# Reshaping a nanobody interface on a DUF1643 protein

The target was a DUF1643 domain-containing protein from Pseudomonadota. The site was a patch made mostly of loops, with a little helix and strand, offering both nonpolar side chains and backbone groups available for hydrogen bonding.

Target sequence: MHRDAALSRCRRYRYALWRRWDDTAPTVLFVMLNPSTADARQDDPTIRRCMGFAQAWGFGGLAVGNLFALRSPDPDDLRRAVTAGGPLAAIGPRNAGWLRRLAQESAQVVAAWGQHGELLHRGTAVARLFPTLHCLGQTQAGHPRHPLYVAASTPLRPWLPPPSGIALSSGIP

Starting nanobody sequence: QVQLQESGGGLVQPGGSLRLSCAASGTTILGVKTGWYRQAPGKERELVASIWSNGSTNYAESVEGRFTISRDNVKNTLYLQMNSLKPEDTAMYYCRDWNTNSWGQGTQVTVSS

Computed backbone of the complex, before any changes:
Amino acid sequence: MHRDAALSRCRRYRYALWRRWDDTAPTVLFVMLNPSTADARQDDPTIRRCMGFAQAWGFGGLAVGNLFALRSPDPDDLRRAVTAGGPLAAIGPRNAGWLRRLAQESAQVVAAWGQHGELLHRGTAVARLFPTLHCLGQTQAGHPRHPLYVAASTPLRPWLPPPSGIALSSGIP
Amino acid sequence: QVQLQESGGGLVQPGGSLRLSCAASGTTILGVKTGWYRQAPGKERELVASIWSNGSTNYAESVEGRFTISRDNVKNTLYLQMNSLKPEDTAMYYCRDWNTNSWGQGTQVTVSS
């Protein structure tokens, strides 16, 4: 298994994480809220669940990106970081560029960030980077569900970005 | 619930061609990976061809250059174009959708003089 991650120099941000087990098959990208404890060598329960999904769907690897690159196990740390240092303190200054790169390297993009993607309207902004999205289901309010909150057998379904009356923009933070 | 139905099999002479179809029914669109398997009498089921939603394909070595997998997302249908058929291509052919782990019931292909 090939394992890698892209961290900022200060190590407070993780912009990308990769796991590959079959070089003959393409990669799926999961876009979640923010990184927790997983890094290049260690998996957490979320990464293990994503690998299970990717393997069942026939992919040869996964990539992970996030709405916010700030590493924390507590979503409330995102709000505190924004309050203390502005939006880029939670998002990470290189995150939009990494999300575009990860999308280009992947055959499929899965939105899976949950309700906390409402912070800074970040879920809506990031969804516009991807012309085609899937999800594991939606909450009642329409948020794409996190991999740990659905059954391991849950199939992917198409997830549409906001209506075309709102132009897609590459100028998001 | 996805239901998959294969069609287009039949009897054909060596060197001939057939086009298999797999229609997905219900409310589910074909998933992110779909493909064709075959099972000859007395042999294990083998993967023949697969296609991902981004258009990437993979083929068994025994059929590469002769078979072409494709899909039509508007018709929700998977295809296998089989050219230059050989007696060893004789098998029951099944389609599969990995997203829902669904299989069709199969269509028989017989290549015989």
């Amino acid at each position: 298994m090939h394992r890698d991650a892209a961290l900022s120099r200060c190590r407070r941000y993780r912009y990308a994480l990769w796991r590959r087990w079959d070089d003959t098959a393409p990669t799926v990208l999961f876009v979640m809220l923010n990184p927790s404890t997983a890094d290049a060598r260690q998996d957490d329960p979320t990464i293990r669940r994503c690998m299970g999904f990717a393997q069942a769907w026939g992919f040869g690897g996964l990539a992970v990106g996030n709405l916010f690159a700030l590493r924390s196990p507590d979503p409330d740390d995102l709000r505190r970081a924004v309050t203390a240092g502005g939006p880029l303190a939670a998002i990470g200054p290189r995150n939009a560029g990494w999300l575009r790169r990860l999308a280009q390297e992947s055959a499929q993009v899965v939105a899976a960030w949950g309700q906390h993607g409402e912070l800074l309207h970040r879920g809506t902004a990031v969804a516009r980077l991807f012309p085609t999205l899937h999800c594991l289901g939606q909450t009642q309010a329409g948020h794409p569900r996190h991999p740990l909150y659905v059954a391991a057998s849950t199939p992917l379904r198409p997830w549409l970005p906001p209506p075309s009356g709102i132009a897609l923009s590459s100028g998001i933070p | 619930q996805v239901q998959l139905q294969e069609s287009g099999g039949g009897l054909v002479q060596p060197g001939g061609s057939l086009r298999l179809s797999c229609a997905a029914s219900g409310t589910t669109i074909l998933g992110v990976k779909t493909g064709w398997y075959r099972q000859a009498p007395g042999k294990e089921r083998e993967l023949v061809a697969s296609i991902w939603s981004n258009g990437s394909t993979n083929y068994a070595e025994s059929v590469e250059g002769r078979f072409t997998i494709s899909r039509d997302n508007v018709k929700n249908t998977l295809y296998l174009q089989m050219n230059s058929l050989k007696p060893e291509d004789t098998a029951m052919y099944y389609c599969r959708d990995w997203n829902t782990n669904s299989w069709g019931q199969g269509t028989q292909v017989t290549v015989s003089s």

Every structure and outcome here is a prediction, with no experimental affinity measurement behind it. Residues are numbered sequentially along each chain, not by an antibody scheme. Each step made substitutions in the nanobody's parent sequence, the best design up to that point.

## The initial contacts of the three CDRs

Step 1 combined Asn54→Trp in CDR2 with Asn99→Leu in CDR3, and was computed to be strongly unfavorable. Asn54 had rested against target Ala107, while Asn99 had packed against target Pro155 and Leu156 and hydrogen-bonded to the Leu156 backbone. The variant had no reliable pose. Leucine's side chain cannot hydrogen-bond and tryptophan needs far more room, so either could have been responsible.

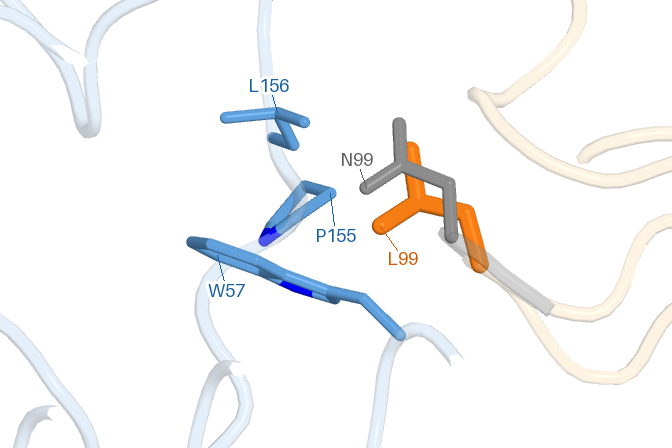
Asn99→Leu beside target Trp57, Pro155 and Leu156, with the old side chain gray, the new one orange and target residues blue. Only one of the repeated predictions is pictured each time, with dashes for its possible hydrogen bonds; the description keeps to bonds found in a majority of the models.

In step 2, Val32→Thr in CDR1 and Trp52→Lys in CDR2 made the modelled interface deteriorate sharply. Val32 had touched target Phe59, Gln108 and Leu156. Trp52 had covered target Ala25, Pro26 and Phe59 and hydrogen-bonded to the Gly58 backbone. No convincing complex emerged, plausibly because both substitutions brought polarity into largely nonpolar contacts.

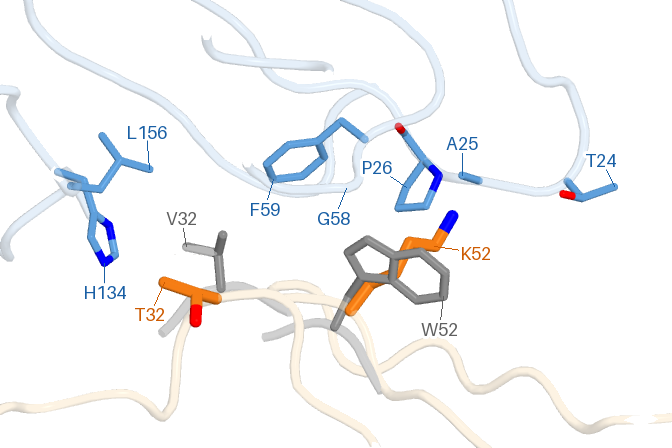
Trp52→Lys and Val32→Thr, laid onto the parent pose, near target Pro26, Phe59 and Leu156.

Step 3, Ser53→Asp with Asn54→Tyr in CDR2, was also predicted to be highly unfavorable. The parent had a hydrogen bond from Ser53 to target Gln108, next to the contact of Asn54 with target Ala107. The variant could not be placed with confidence. A new charge and a large ring may have been too much for this turn.

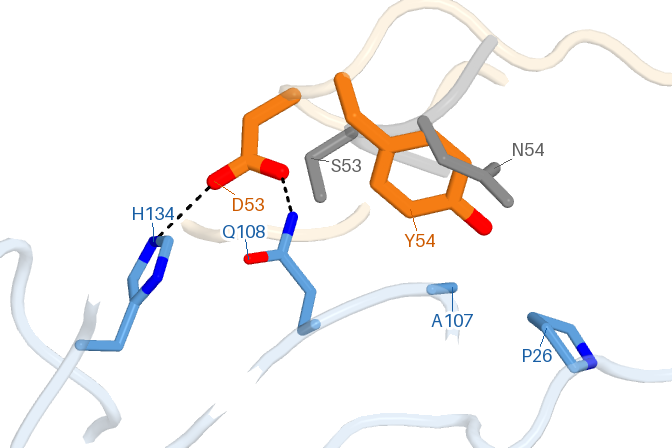
Ser53→Asp and Asn54→Tyr near target Ala107 and Gln108.

## Around target Trp57 and Gln108

Step 4 introduced Trp98→Tyr in CDR3, and the modelled interface improved. Trp98 had packed against target Trp57, whereas the tyrosine only grazed Ala56 and Trp57. Elsewhere, binder Val32 gained target Pro26 and Gly58 but lost Leu156, and binder Asn54 reached Pro26. Binder Trp52 lost its contact with Phe59, and Ser53 its bond to Gln108. The smaller ring may have let the loops settle differently, though these mixed changes do not clearly explain the gain. Tyr98 entered the parent sequence.

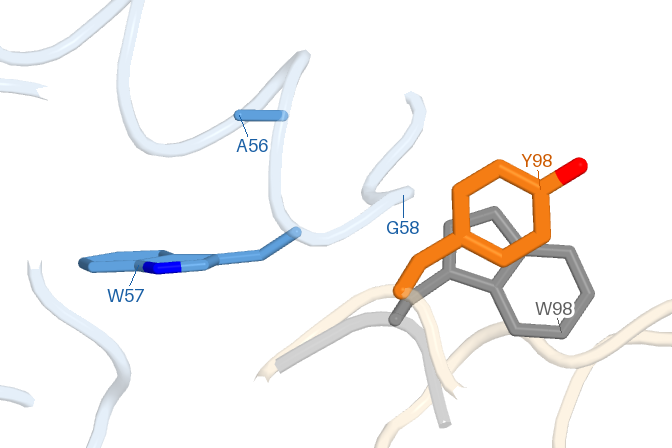
Trp98→Tyr beside target Ala56, Trp57 and Gly58.

Step 5 paired Gly31→Val in CDR1 with Ser56→Asn in CDR2, a combination computed to be favorable. Gly31 had made no stable contact, but Val31 packed against target His134 and Leu156 and hydrogen-bonded through its backbone to Gln108. Binder Ser56 had bonded to the target Thr24 backbone, while Asn56 merely brushed Pro26.

The pose also shifted. Binder Val32 now met target Trp57, Lys33 formed a backbone-to-backbone hydrogen bond with that residue, and Trp52 regained Phe59. The contacts gained in step 4 were lost. Valine covering previously unused surface is a likely explanation, although its effect was not isolated. Both substitutions were carried forward.

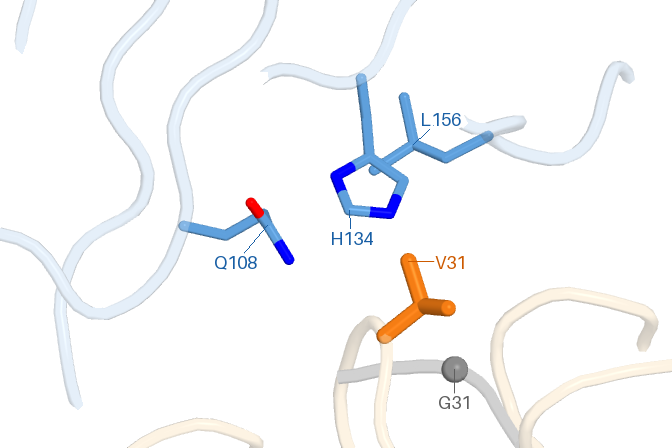
Gly31→Val near target Gln108, His134 and Leu156, with the old binder laid onto the new pose.

With Val32→Ile and Tyr98→Phe in step 6, the modelled interface deteriorated. Ile32 kept valine's contacts with target Trp57 and Phe59 and added Leu156. Phe98 still packed against Trp57, and binder Thr100 reached target Pro155. However, binder Lys33 lost both its bond to Trp57 and its contact with Gly58, and Trp52 lost Ala25. The added packing apparently did not make up for these losses.

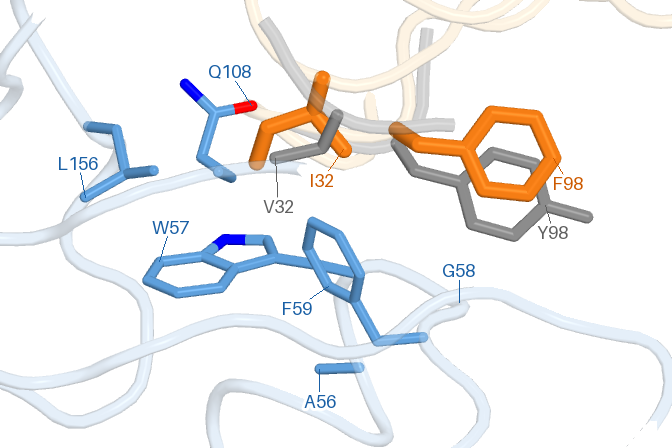
Val32→Ile and Tyr98→Phe near target Trp57, Phe59 and Leu156.

Step 7 made Tyr98→Val and Asn99→Tyr in CDR3, and the computed result was very unfavorable. No dependable pose remained to replace the parent's contacts with target Trp57, Pro155 and Leu156. Valine may have been too short to reach Trp57, or tyrosine too large for the place asparagine had occupied.

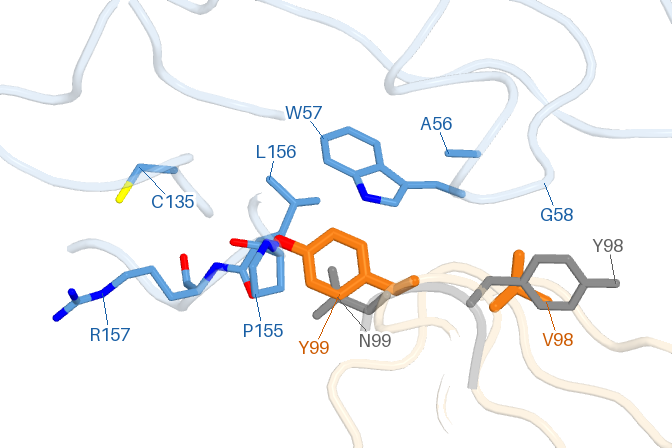
Asn99→Tyr and Tyr98→Val, laid onto the parent pose, near target Trp57, Pro155 and Leu156.

## CDR2 and the target's Thr24–Pro26 loop

Step 8, Trp52→Tyr, was computed to be roughly neutral. Tyrosine preserved the packing against target Ala25, Pro26 and Phe59 and the bond to the Gly58 backbone, and it also packed against Gly58. Binder Asn58 gained a bond to the target Thr24 backbone, while Lys33 lost its bond to Trp57. Both side chains combine an aromatic ring with a hydrogen-bond donor, which may explain their similar performance. The parent kept Trp52.

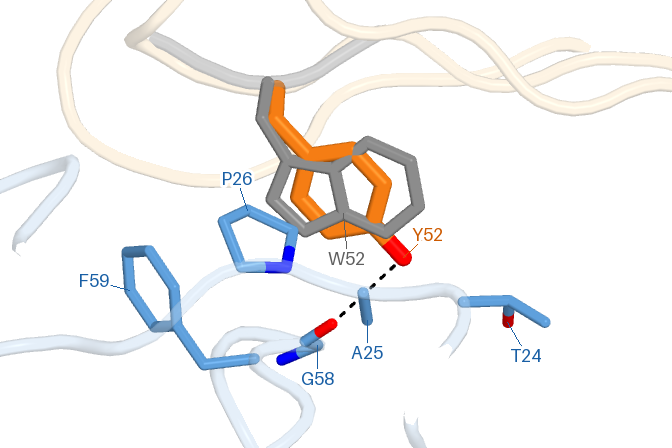
Trp52→Tyr beside target Ala25, Pro26, Gly58 and Phe59.

In step 9, Asn56→Ser and Asn58→Lys in CDR2 improved the modelled interface. The restored serine, like the asparagine, made only glancing contact with target Pro26. Binder Asn58 had scarcely reached target Thr24, but Lys58 both packed against it and hydrogen-bonded to it. Lysine's long chain and terminal amine suit that double role and probably contributed, though it was not tested alone. Both substitutions joined the parent sequence.

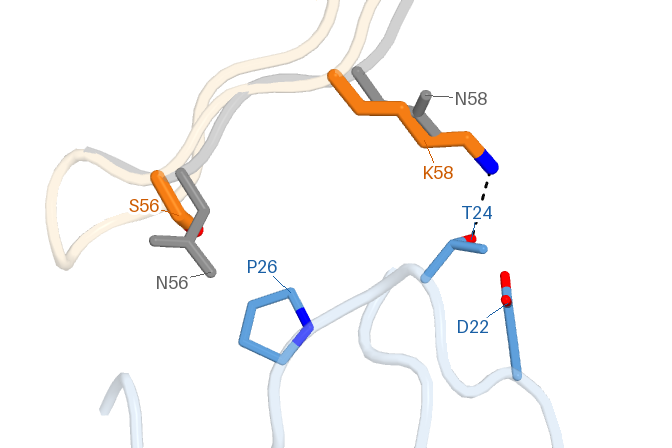
Asn58→Lys and Asn56→Ser near target Asp22, Thr24 and Pro26.

Step 10, Trp52→Phe with Ser53→Thr, was predicted to be unfavorable. Phe52 retained target Ala25 and Pro26 but lost Phe59 and, having no side-chain donor, the bond to Gly58. Ser53 had by now been bonding to the target Ala107 backbone, whereas Thr53 only skimmed Ala107 and Gln108. Either lost hydrogen bond could have mattered.

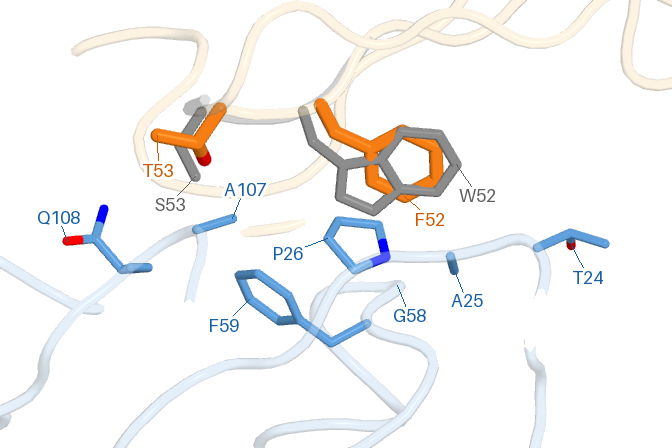
Trp52→Phe and Ser53→Thr near target Pro26, Gly58, Phe59 and Ala107.

## From target Leu156 across to Ala107

Step 11 changed only Asn99→His, and the modelled interface deteriorated. Histidine kept the packing against target Pro155 and Leu156 and the bond to the Leu156 backbone, so the contacts do not explain the decline. The position may simply suit a compact amide better than a ring.

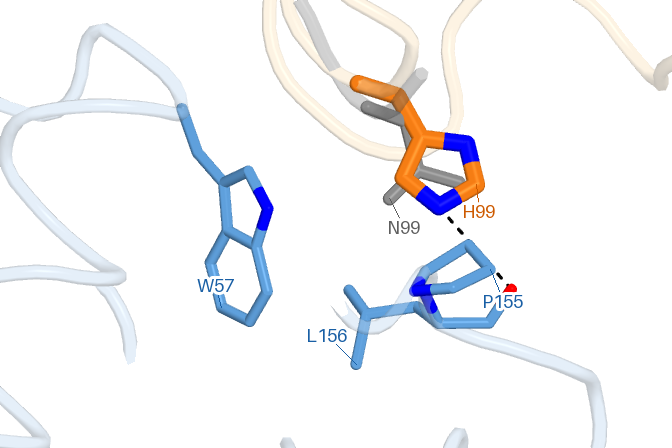
Asn99→His beside target Trp57, Pro155 and Leu156.

Trp52→Met with Asn54→Trp, in step 12, was computed to be strongly unfavorable. Met52 touched only target Gly58, giving up tryptophan's broad packing and its hydrogen bond. Trp54 kept target Ala107 and spread onto Pro26 and Phe59, but binder Ser53 lost its bond to Ala107 and Lys58 stopped packing against Thr24. An aromatic ring at position 54 seemingly could not stand in for one at 52.

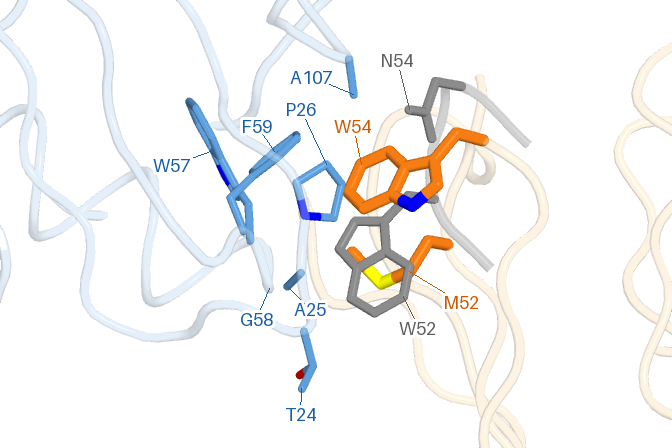
Trp52→Met and Asn54→Trp near target Pro26, Gly58, Phe59 and Ala107.

Step 13 brought Val32→Pro and Tyr98→Phe, and the modelled interface deteriorated greatly. Pro32 kept target Trp57 and Phe59 and added Leu156, while Phe98 kept Trp57 but lost tyrosine's contact with Gly58. Binder Ser53 gained a bond to target Gln108, yet the backbone bonds from Val31 to Gln108 and from Lys33 to Trp57 both disappeared. Proline restricts the backbone and may have distorted CDR1. However, the Lys33 bond was also lost in step 6, so Phe98 could share the blame.

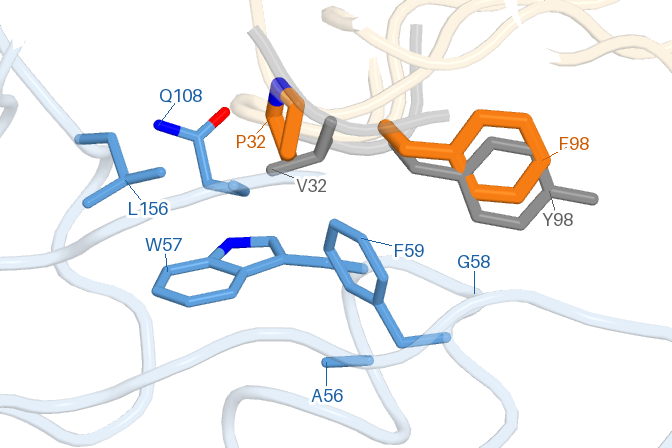
Val32→Pro and Tyr98→Phe near target Trp57, Phe59, Gln108 and Leu156.

For step 14, Asn54→Asp with Asn99→Leu, the prediction was again markedly unfavorable. The parent's asparagines had contacted target Ala107 and Pro155–Leu156, respectively, but the variant had no trustworthy pose. Aspartate is about the size of asparagine, which points to its charge or to the loss of polarity at position 99 as possible causes.

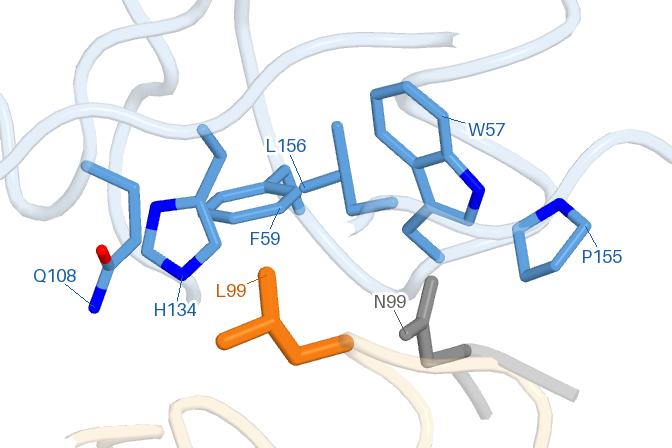
Asn99→Leu near target Trp57, Pro155 and Leu156.

Step 15 combined Ser53→Tyr with Asn99→Val and was computed to be highly unfavorable. Ser53 and Asn99 had bonded to the backbone of target Ala107 and Leu156, respectively, and the variant found no credible placement. Tyrosine would hold its hydroxyl much farther out than serine, and valine has no polar side-chain group.

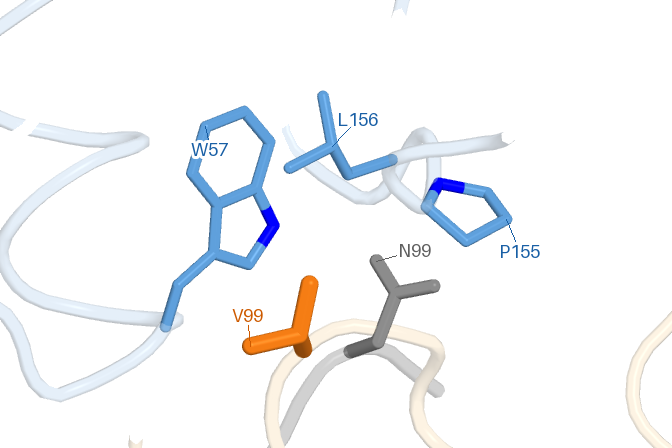
Asn99→Val beside target Trp57, Pro155 and Leu156.

## What this target wants from a binder

The best design came from step 9 and differed from the start by Gly31→Val, Asn58→Lys and Trp98→Tyr. It was predicted to be far more favorable than the starting nanobody, with a confidently modelled interface.

Final nanobody sequence: QVQLQESGGGLVQPGGSLRLSCAASGTTILVVKTGWYRQAPGKERELVASIWSNGSTKYAESVEGRFTISRDNVKNTLYLQMNSLKPEDTAMYYCRDYNTNSWGQGTQVTVSS

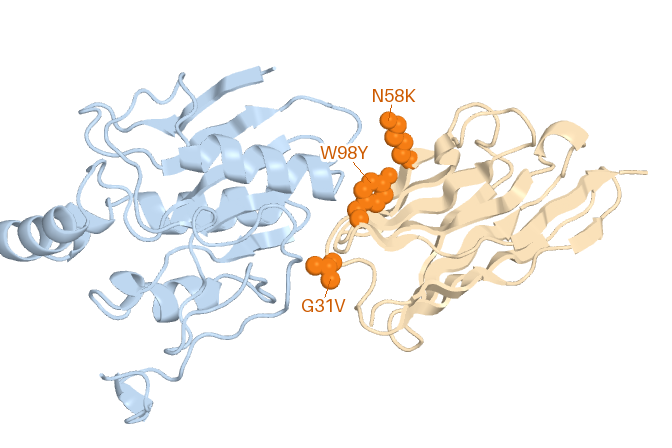
The final complex, with the target pale blue, the binder pale orange and side chains that differ from the start as orange spheres.

In CDR1, the predictions favored compact hydrophobic side chains: Val31 against target His134 and Leu156, and Val32 against Trp57 and Phe59. They also favored keeping the backbone bonds from binder positions 31 and 33 to target Gln108 and Trp57.

In CDR2, they favored an aromatic hydrogen-bond donor at 52, either tryptophan or tyrosine, over target Pro26, Gly58 and Phe59. The best design also had small, neutral, polar Ser53 and Asn54 beside target Ala107, and a long Lys58 reaching Thr24. In CDR3, the preferred residues were Tyr98 against target Trp57 and Asn99 at Pro155 and Leu156.

The predictions argued against replacing Asn99 or Val32, putting bulk or negative charge at 53 or 54, and removing the ring or polar group at 52 or 98. Most of those warnings rest on paired substitutions, so the blame for any one is uncertain. Extra packing was generally a poor trade when it came at the cost of hydrogen bonds to the target's backbone.